Designing a minibinder against a DUF1828 protein

A surface that mixes charged groups with exposed hydrocarbon poses a double problem. A binder must cover the greasy patches while leaving each nearby charge with a partner or with water. The chosen site on the DUF1828 domain-containing protein from Levilactobacillus was such a surface, with leucines set among acidic side chains and an arginine.

Target sequence: MDTEARLRSYTNWLRQQYQITHLPDSNSDEISTPFLNHLNDNIRLYVSILNNDKIQLDDDGETLTNLELSGINLSAPLPMRIIQETCQNSAITQNEDTLQVISNTTNFPVIMHQLISTILRIDDISFLKLP

Starting binder, 82 residues: MEKLKVLYSIVSNGVYYFLVEFEGKKYLARYYNGKFHIRELPEEEVETVLEVLKRREAYPKRPSEKLILEKLKEEIEELLKQ

This is the structural model for those sequences.
């Protein structure tokens, strides 16, 4: 088995770790990812079609809410700077508690990768609660 | 015989949150996907946690699952007794 085959094995396994649930009340799809937050829960994403060409992908505010409920003061200078810089570097927008991106539907794999990466980096703010 | 007192509870996107008092201490209990995370709250965090829960309650994407709340309250009490 060469590296190309090993990479294909990983991506096939990775796809099998995702679950999709349709949410009819909000007309959105929930994606449960295999990535875990600081609570050891699967990170979830929400997909909404805004029109023929546009899609919204967001975390429904779970990332920042989980940090606040863990006792992190997100208004303190360091957490605030980490959130702002991380979002700016990945083209992710913070809208109140929600981390989101709106893009063309054809760009979905890229925006999904960037949002997951951003969520994971922001979730690491939980380490500031360590003694 | 101590009894769990639920001060506030919500459900949001399948996650159950309980702000509770048990034996003079306050806790935040979070239930999702069959798993509890329970954290004792220092008194200085209680008002902030309550404000966050109220803000979270305003933005539901999933239907409420209130019927299972009573069973979860019983399980929280059993876990805190350990």
């Amino acid at each position: 088995m060469d590296t190309e085959a090993r990479l294909r094995s990983y991506t096939n396994w990775l796809r099998q770790q995702y679950q999709i649930t349709h949410l009819p009340d909000s007309n959105s799809d929930e994606i449960s990812t295999p990535f875990l937050n600081h609570l050891n829960d699967n990170i979830r994403l929400y997909v909404s079609i805004l029109n023929n060409d546009k899609i919204q992908l967001d975390d429904d505010g779970e990332t920042l809410t989980n940090l606040e409920l863990s006792g992190i003061n997100l208004s303190a200078p360091l957490p605030m700077r980490i959130i702002q810089e991380t979002c700016q570097n990945s083209a992710i927008t913070q809208n109140e508690d929600t981390l989101q991106v709106i893009s063309n539907t054809t760009n979905f794999p890229v925006i999904m990768h960037q949002l997951i990466s951003t969520i994971l980096r922001i979730d690491d703010i939980s380490f500031l609660k360590l003694p | 015989m101590e009894k769990l007192k639920v001060l506030y509870s919500i459900v949001s996107n399948g996650v159950y949150y309980f702000l509770v008092e048990f034996e003079g201490k306050k806790y935040l209990a979070r239930y999702y996907n069959g798993k509890f995370h329970i954290r004792e709250l220092p008194e200085e965090e209680v008002e902030t946690v309550l404000e966050v829960l109220k803000r979270r309650e305003a933005y539901p994407k999933r239907p409420s699952e209130k019927l299972i709340l009573e069973k979860l309250k019983e399980e929280i009490e059993e876990l805190l007794k350990q």

Every structure and effect described here came from computer prediction, and none was confirmed by experiment.

In the starting model, the binder's strands and first helix surrounded target Leu69 and reached target Leu39, Asp41 and Arg44, while its loops met target Asp60. Each variant was built on the best design so far, called the reference. All swaps were in the binder, and target residues are labelled as such.

The first variant changed Leu53 to Phe, where the binder's first helix rested on target Leu69. Computed binding went down, and the starting design remained the reference. Phe still touched that leucine, so the contacts gave no clear cause, though a rigid ring may have fitted less well.

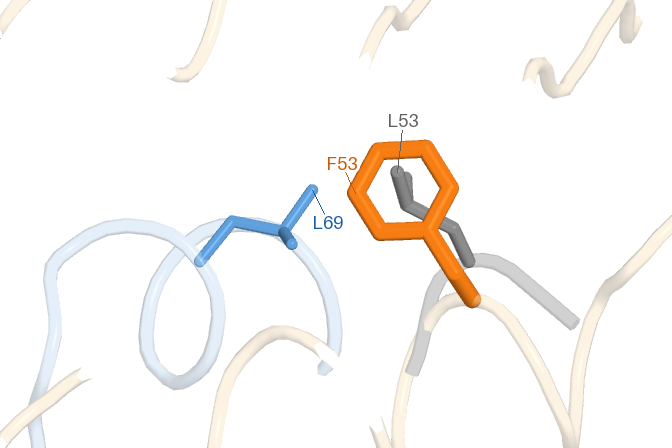
Leu53 to Phe beside target Leu69, with the old side chain in gray, the new one in orange and target residues in blue. The close-ups each come from a single predicted structure, whose polar contacts are dashed; the text follows the consensus of the predictions, so the two can differ.

Three strand swaps came next: Val15 to Ile, Tyr32 to His and His37 to Trp. Val15 had grazed target Arg44, Tyr32 had lain against target Asp41 and Arg44 and hydrogen-bonded to the latter, and His37 had contacted target Leu39, including its backbone. Computed binding went up, making this the reference. Ile packed on target Arg44, His hydrogen-bonded to both charged residues, and Trp covered target Leu39 and Ser70. Fuller packing and better polar pairing plausibly outweighed a lost salt bridge from binder Lys35, although no swap could be credited alone.

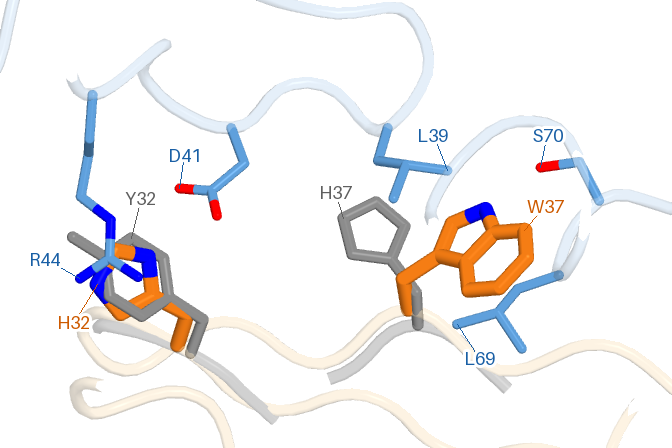
Tyr32 to His and His37 to Trp, with target Leu39, Asp41, Arg44 and Ser70.

Tyr17 to Asp, Arg30 to Ser and Val52 to Ala were tried together. Tyr17 and Val52 had flanked target Leu69, and Arg30 had packed on target Leu39 and formed a salt bridge with target Asp41. Computed binding fell steeply, and the swaps were discarded. No reliable complex was predicted, perhaps because the variant removed both nonpolar cover and a charge pair.

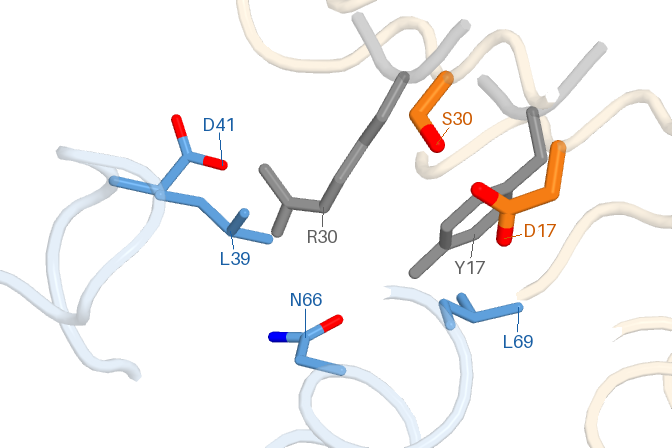
Arg30 to Ser and Tyr17 to Asp, with target Leu39, Asp41 and Leu69.

Another variant combined Leu28 to Val, Pro42 to Lys and Pro60 to Ser. Leu28 had touched target Leu69 from a strand, while neither loop proline had a lasting contact. Computed binding rose, and all three entered the reference. Val kept the leucine contact, binder Trp37 now reached it too, and binder Arg30 hydrogen-bonded to target Asn66. A smaller side chain or more flexible loops may have let the surfaces settle together.

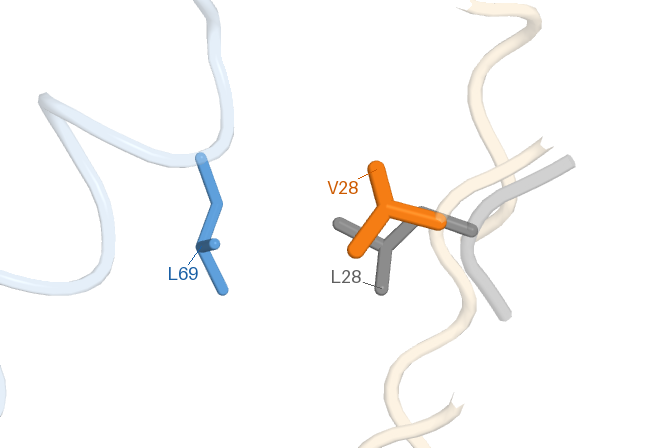
Leu28 to Val beside target Leu69.

Asn13 to Arg was then joined by Asn33 to Glu and Lys71 to Leu. Only Asn13 had engaged the target, lying on target Tyr46 and making a backbone hydrogen bond to target Arg44. Down went computed binding, so the reference stood. Arg kept those contacts, reached target Leu23 and formed a salt bridge with target Asp60, while binder Arg30 lost its bond to target Asn66. These changes did not clearly explain the decline.

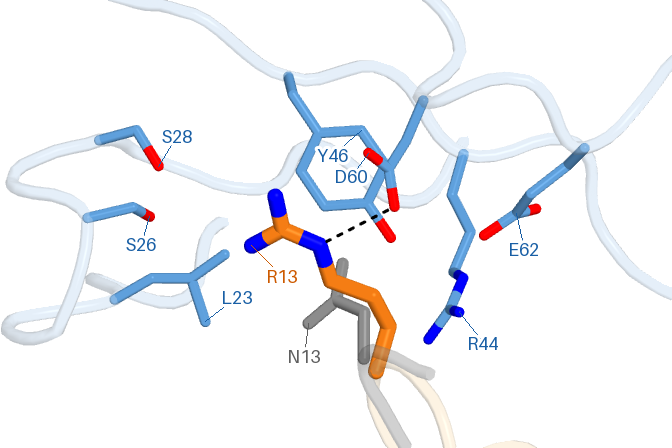
Asn13 to Arg, with target Leu23, Arg44, Tyr46 and Asp60.

The next swaps were Gly14 to Asn, Ile15 to Val and Arg30 to His. Gly14 had no stable partner, Ile15 had packed on target Arg44 and Glu62, and Arg30 had bonded to target Asp41 and Asn66. Computed binding held roughly level, and nothing was adopted. Val made only glancing contact, and His kept the packing on target Leu39 and Asp41 without the polar bonds. Those bonds therefore seemed dispensable, at least in this combination.

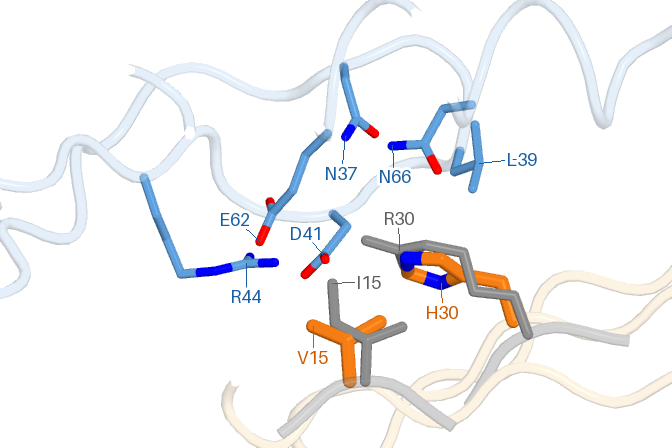
Arg30 to His and Ile15 to Val, with target Leu39, Asp41, Arg44, Glu62 and Asn66.

Lys35 to Gln, Arg39 to Ser and Arg62 to Ile each replaced a basic residue. Lys35 and Arg39 had hydrogen-bonded to the backbone of target Asn40 and Leu69, respectively, and Arg62 had leaned on target Leu23. The result was a large drop in computed binding, and the set was rejected. Gln scarcely reached its partner, and Ser and Ile made no consistent contact. Losing both reach and positive charge probably mattered against this acidic surface.

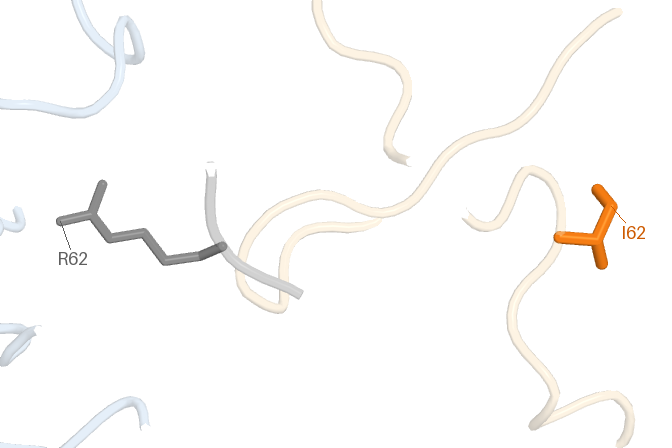
Arg62 to Ile, with the old binder laid onto the new pose and no target residue near enough to draw.

Trp37 to Thr altered only the strand residue that had spanned target Leu39, Leu69 and Ser70. Computed binding declined, and Trp stayed. Thr merely brushed target Leu39, suggesting that a broad side chain was needed to cover both leucines.

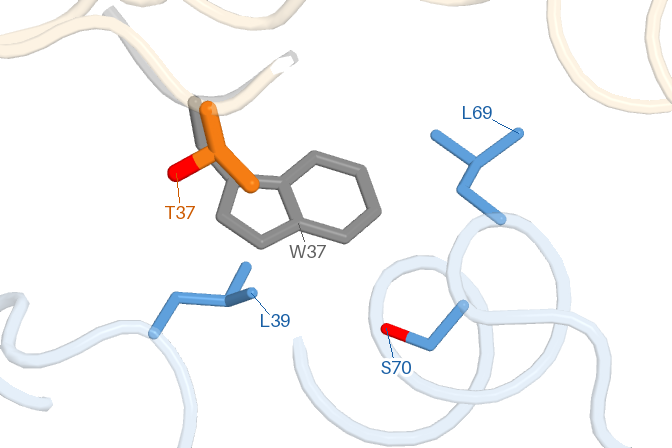
Trp37 to Thr, with target Leu39, Leu69 and Ser70.

Asn13 to Ile changed the loop residue that met target Arg44 and Tyr46. Computed binding barely moved, and Asn was retained. Ile preserved both contacts, which made sense because a main-chain hydrogen bond does not require a polar side chain.

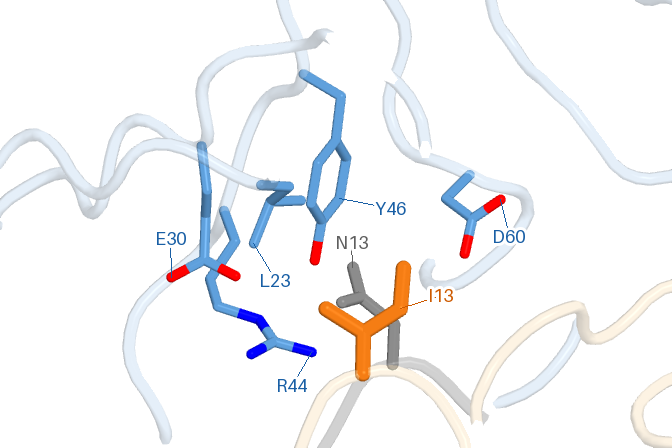
Asn13 to Ile, with target Arg44, Tyr46 and Asp60.

Val28 to Leu, Arg39 to Lys and Leu53 to Arg all involved neighbors of target Leu69. Val28 and Leu53 had packed against it, and Arg39 had bonded to its backbone. Computed binding went down sharply, leaving the reference unchanged. The model found no trustworthy arrangement of the chains. Placing a charge against the leucine was a plausible cause, but the swaps were not separated.

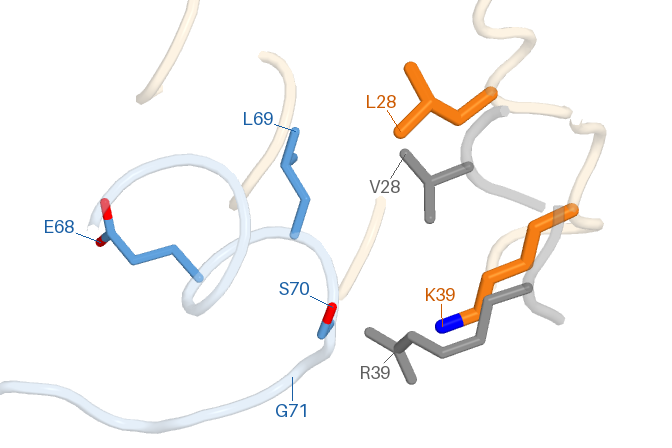
Arg39 to Lys and Val28 to Leu, with target Glu68, Leu69, Ser70 and Gly71.

Asn13 to Arg was tested alone, again at the contact with target Arg44 and Tyr46. Computed binding was essentially unchanged, and the swap was not kept. The salt bridge to target Asp60 returned, perhaps offset by contacts lost from binder Arg30, Lys35 and Arg55. The earlier decline therefore probably involved Asn33 to Glu or Lys71 to Leu.

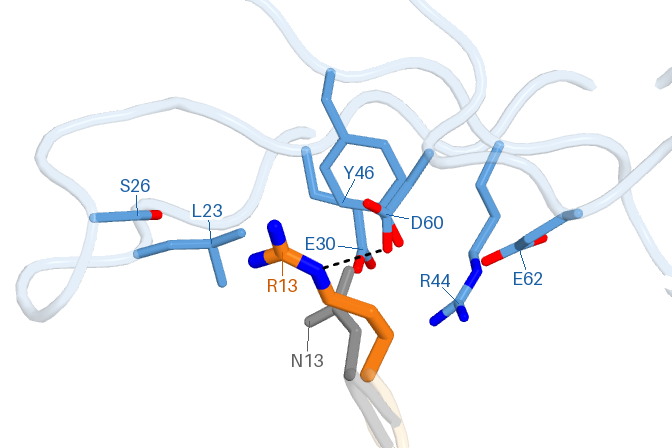
Asn13 to Arg, with target Arg44, Tyr46 and Asp60.

A further variant carried Ile15 to Pro, Val52 to Phe and Leu53 to Tyr. Ile15 had lain on target Arg44 and Glu62, and the two helix residues on target Leu69. Computed binding plunged, and none was carried forward. Phe touched target Thr65 and Leu69, Tyr lost contact, and the backbone bond from binder Asn13 to target Arg44 disappeared. Proline may have distorted the strand, and the rings may have crowded the helix face.

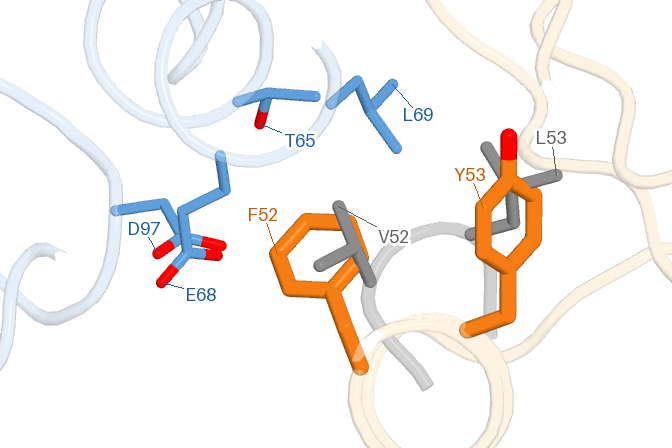
Val52 to Phe and Leu53 to Tyr, with target Thr65, Glu68 and Leu69.

Arg55 to Ile replaced a helix residue that had formed salt bridges with target Glu68 and Asp97. Computed binding stayed about where it was, as did the reference. Ile had no regular partner. Salt bridges open to water often contribute little, since their charges are already well solvated, and that may have applied here.

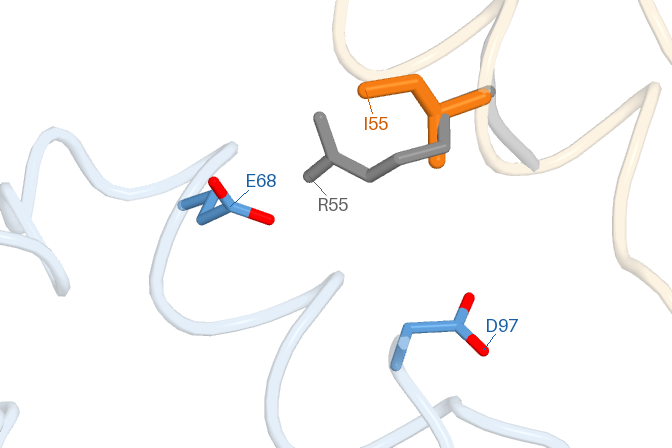
Arg55 to Ile, with target Glu68 and Asp97.

Leu53 to Trp returned to the helix contact with target Leu69. This lowered computed binding, so Leu remained. Trp touched the leucine, but binder Val52 no longer did. Together with the Phe result, this suggested too little room for an aromatic ring.

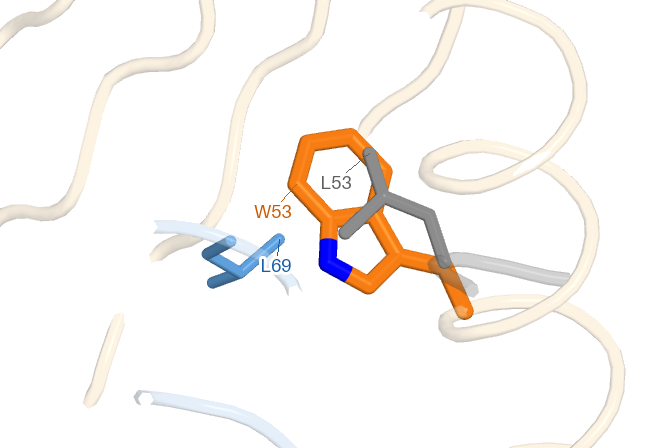
Leu53 to Trp beside target Leu69.

Asn13 to Arg, at the contact with target Arg44 and Tyr46, was paired with Tyr27 to Phe, at a strand position without a persistent contact. There was no appreciable change in computed binding, and neither was kept. Arg again paired with target Asp60 as binder Arg30 let go of target Asn66, possibly an even trade. Phe stayed out of the interface.

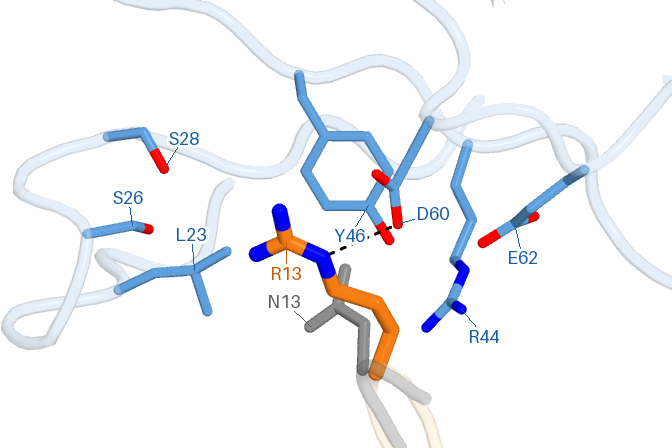
Asn13 to Arg, with target Arg44, Tyr46, Asp60 and Glu62.

Lys66 to Glu reversed a charge on the binder's second helix, where there had been no steady contact with the target. Computed binding went up, and this variant became the reference. Glu made no direct contact either, but binder Tyr59 now engaged target Asp60 and Asp97, and binder Lys61 formed a backbone hydrogen bond with target Ser26. The effect was presumably indirect, perhaps through a shift of the loop preceding that helix.

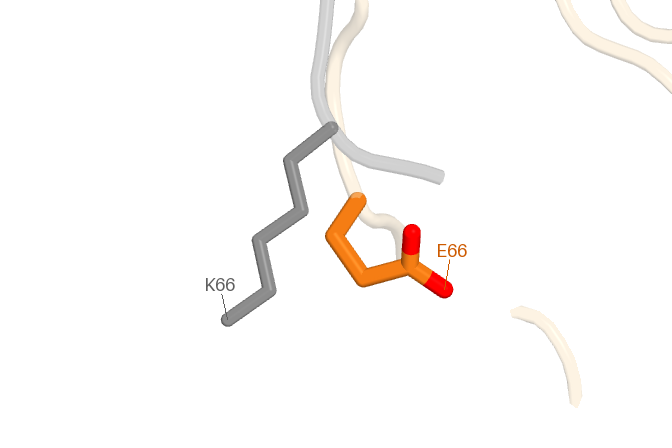
Lys66 to Glu, with no target residue near enough to draw.

Asn13 to Arg was then combined with Tyr59 to Asp. In this reference, Asn13 had contacted target Arg44 and Tyr46 and hydrogen-bonded to target Asp60, while Tyr59 had lain on target Asp60, Gly61 and Asp97. Computed binding climbed, and both swaps joined the reference. Arg formed its salt bridge with target Asp60, Asp made no lasting contact, and binder Val52 gained packing on target Thr65. Because Arg alone had been neutral earlier, the gain may have depended on removing Tyr59 or on the changed background.

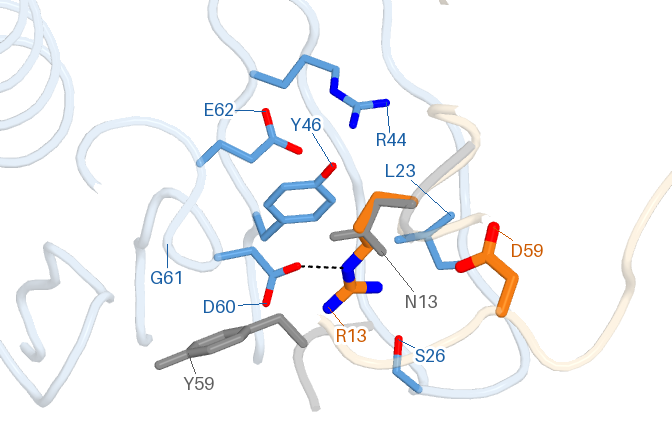
Asn13 to Arg and Tyr59 to Asp, with target Arg44, Tyr46, Asp60 and Gly61.

Ile15 to Asn, Tyr17 to Phe and Ser60 to Ile were made together. Ile15 had packed on target Arg44, Tyr17 on target Leu69, and Ser60 had skimmed target Asp25. Computed binding dropped a long way, and the reference was kept. Phe held its contact, Ile had none, and Asn hydrogen-bonded to target Arg44, Tyr46 and Glu62. However, binder Arg13 lost its backbone bond and binder His32 left target Asp41, so the new polar bonds may have come at the expense of the existing fit.

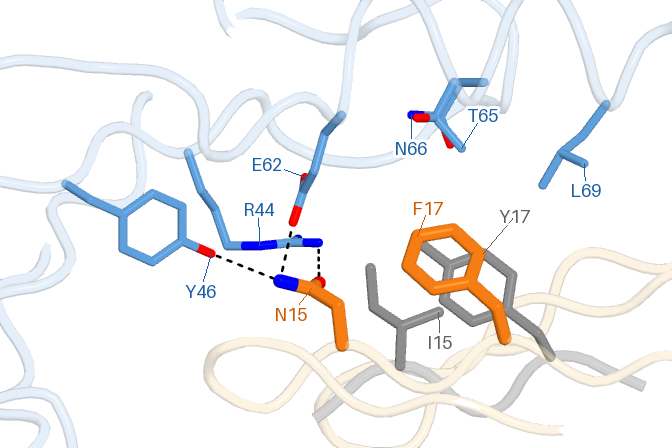
Ile15 to Asn and Tyr17 to Phe, with target Arg44, Tyr46, Glu62 and Leu69.

The best design was thus the reference made by adding Asn13 to Arg and Tyr59 to Asp. It also carried Ile15, Val28, His32, Trp37, Lys42, Ser60 and Glu66. Its computed binding was far above that of the start, and its interface was modelled with confidence.

Final binder: MEKLKVLYSIVSRGIYYFLVEFEGKKYVARYHNGKFWIRELKEEEVETVLEVLKRREADSKRPSEELILEKLKEEIEELLKQ

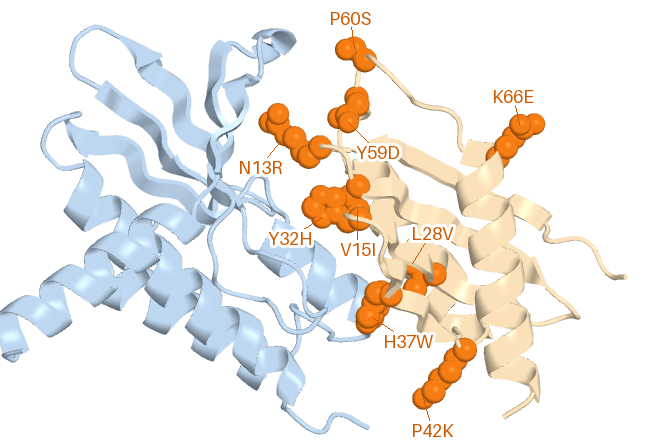
The whole final complex, with the target in pale blue, the binder in pale orange and side chains that differ from the start as orange spheres.

The predictions favored close nonpolar cover for target Leu69, supplied by binder Tyr17, Val52 and Leu53, with a broad Trp37 extending to target Leu39. Around target Asp41 and Arg44, they favored designs with a nonpolar Ile15, a hydrogen-bonding His32 and a backbone bond from position 13, which tolerated several side chains and finally held Arg beside target Asp60. Long basic residues at binder positions 35 and 39 reached the target backbone, and binder Arg56 paired with target Asp60, whereas the salt bridges of binder Arg30 and Arg55 appeared replaceable. The clearest things to avoid were aromatic rings at binder position 53 and a small residue at 37. With less certainty, because the swaps came in groups, the predictions also disfavored charges against target Leu69, Pro or Asn at binder position 15, and stripping several basic residues at once.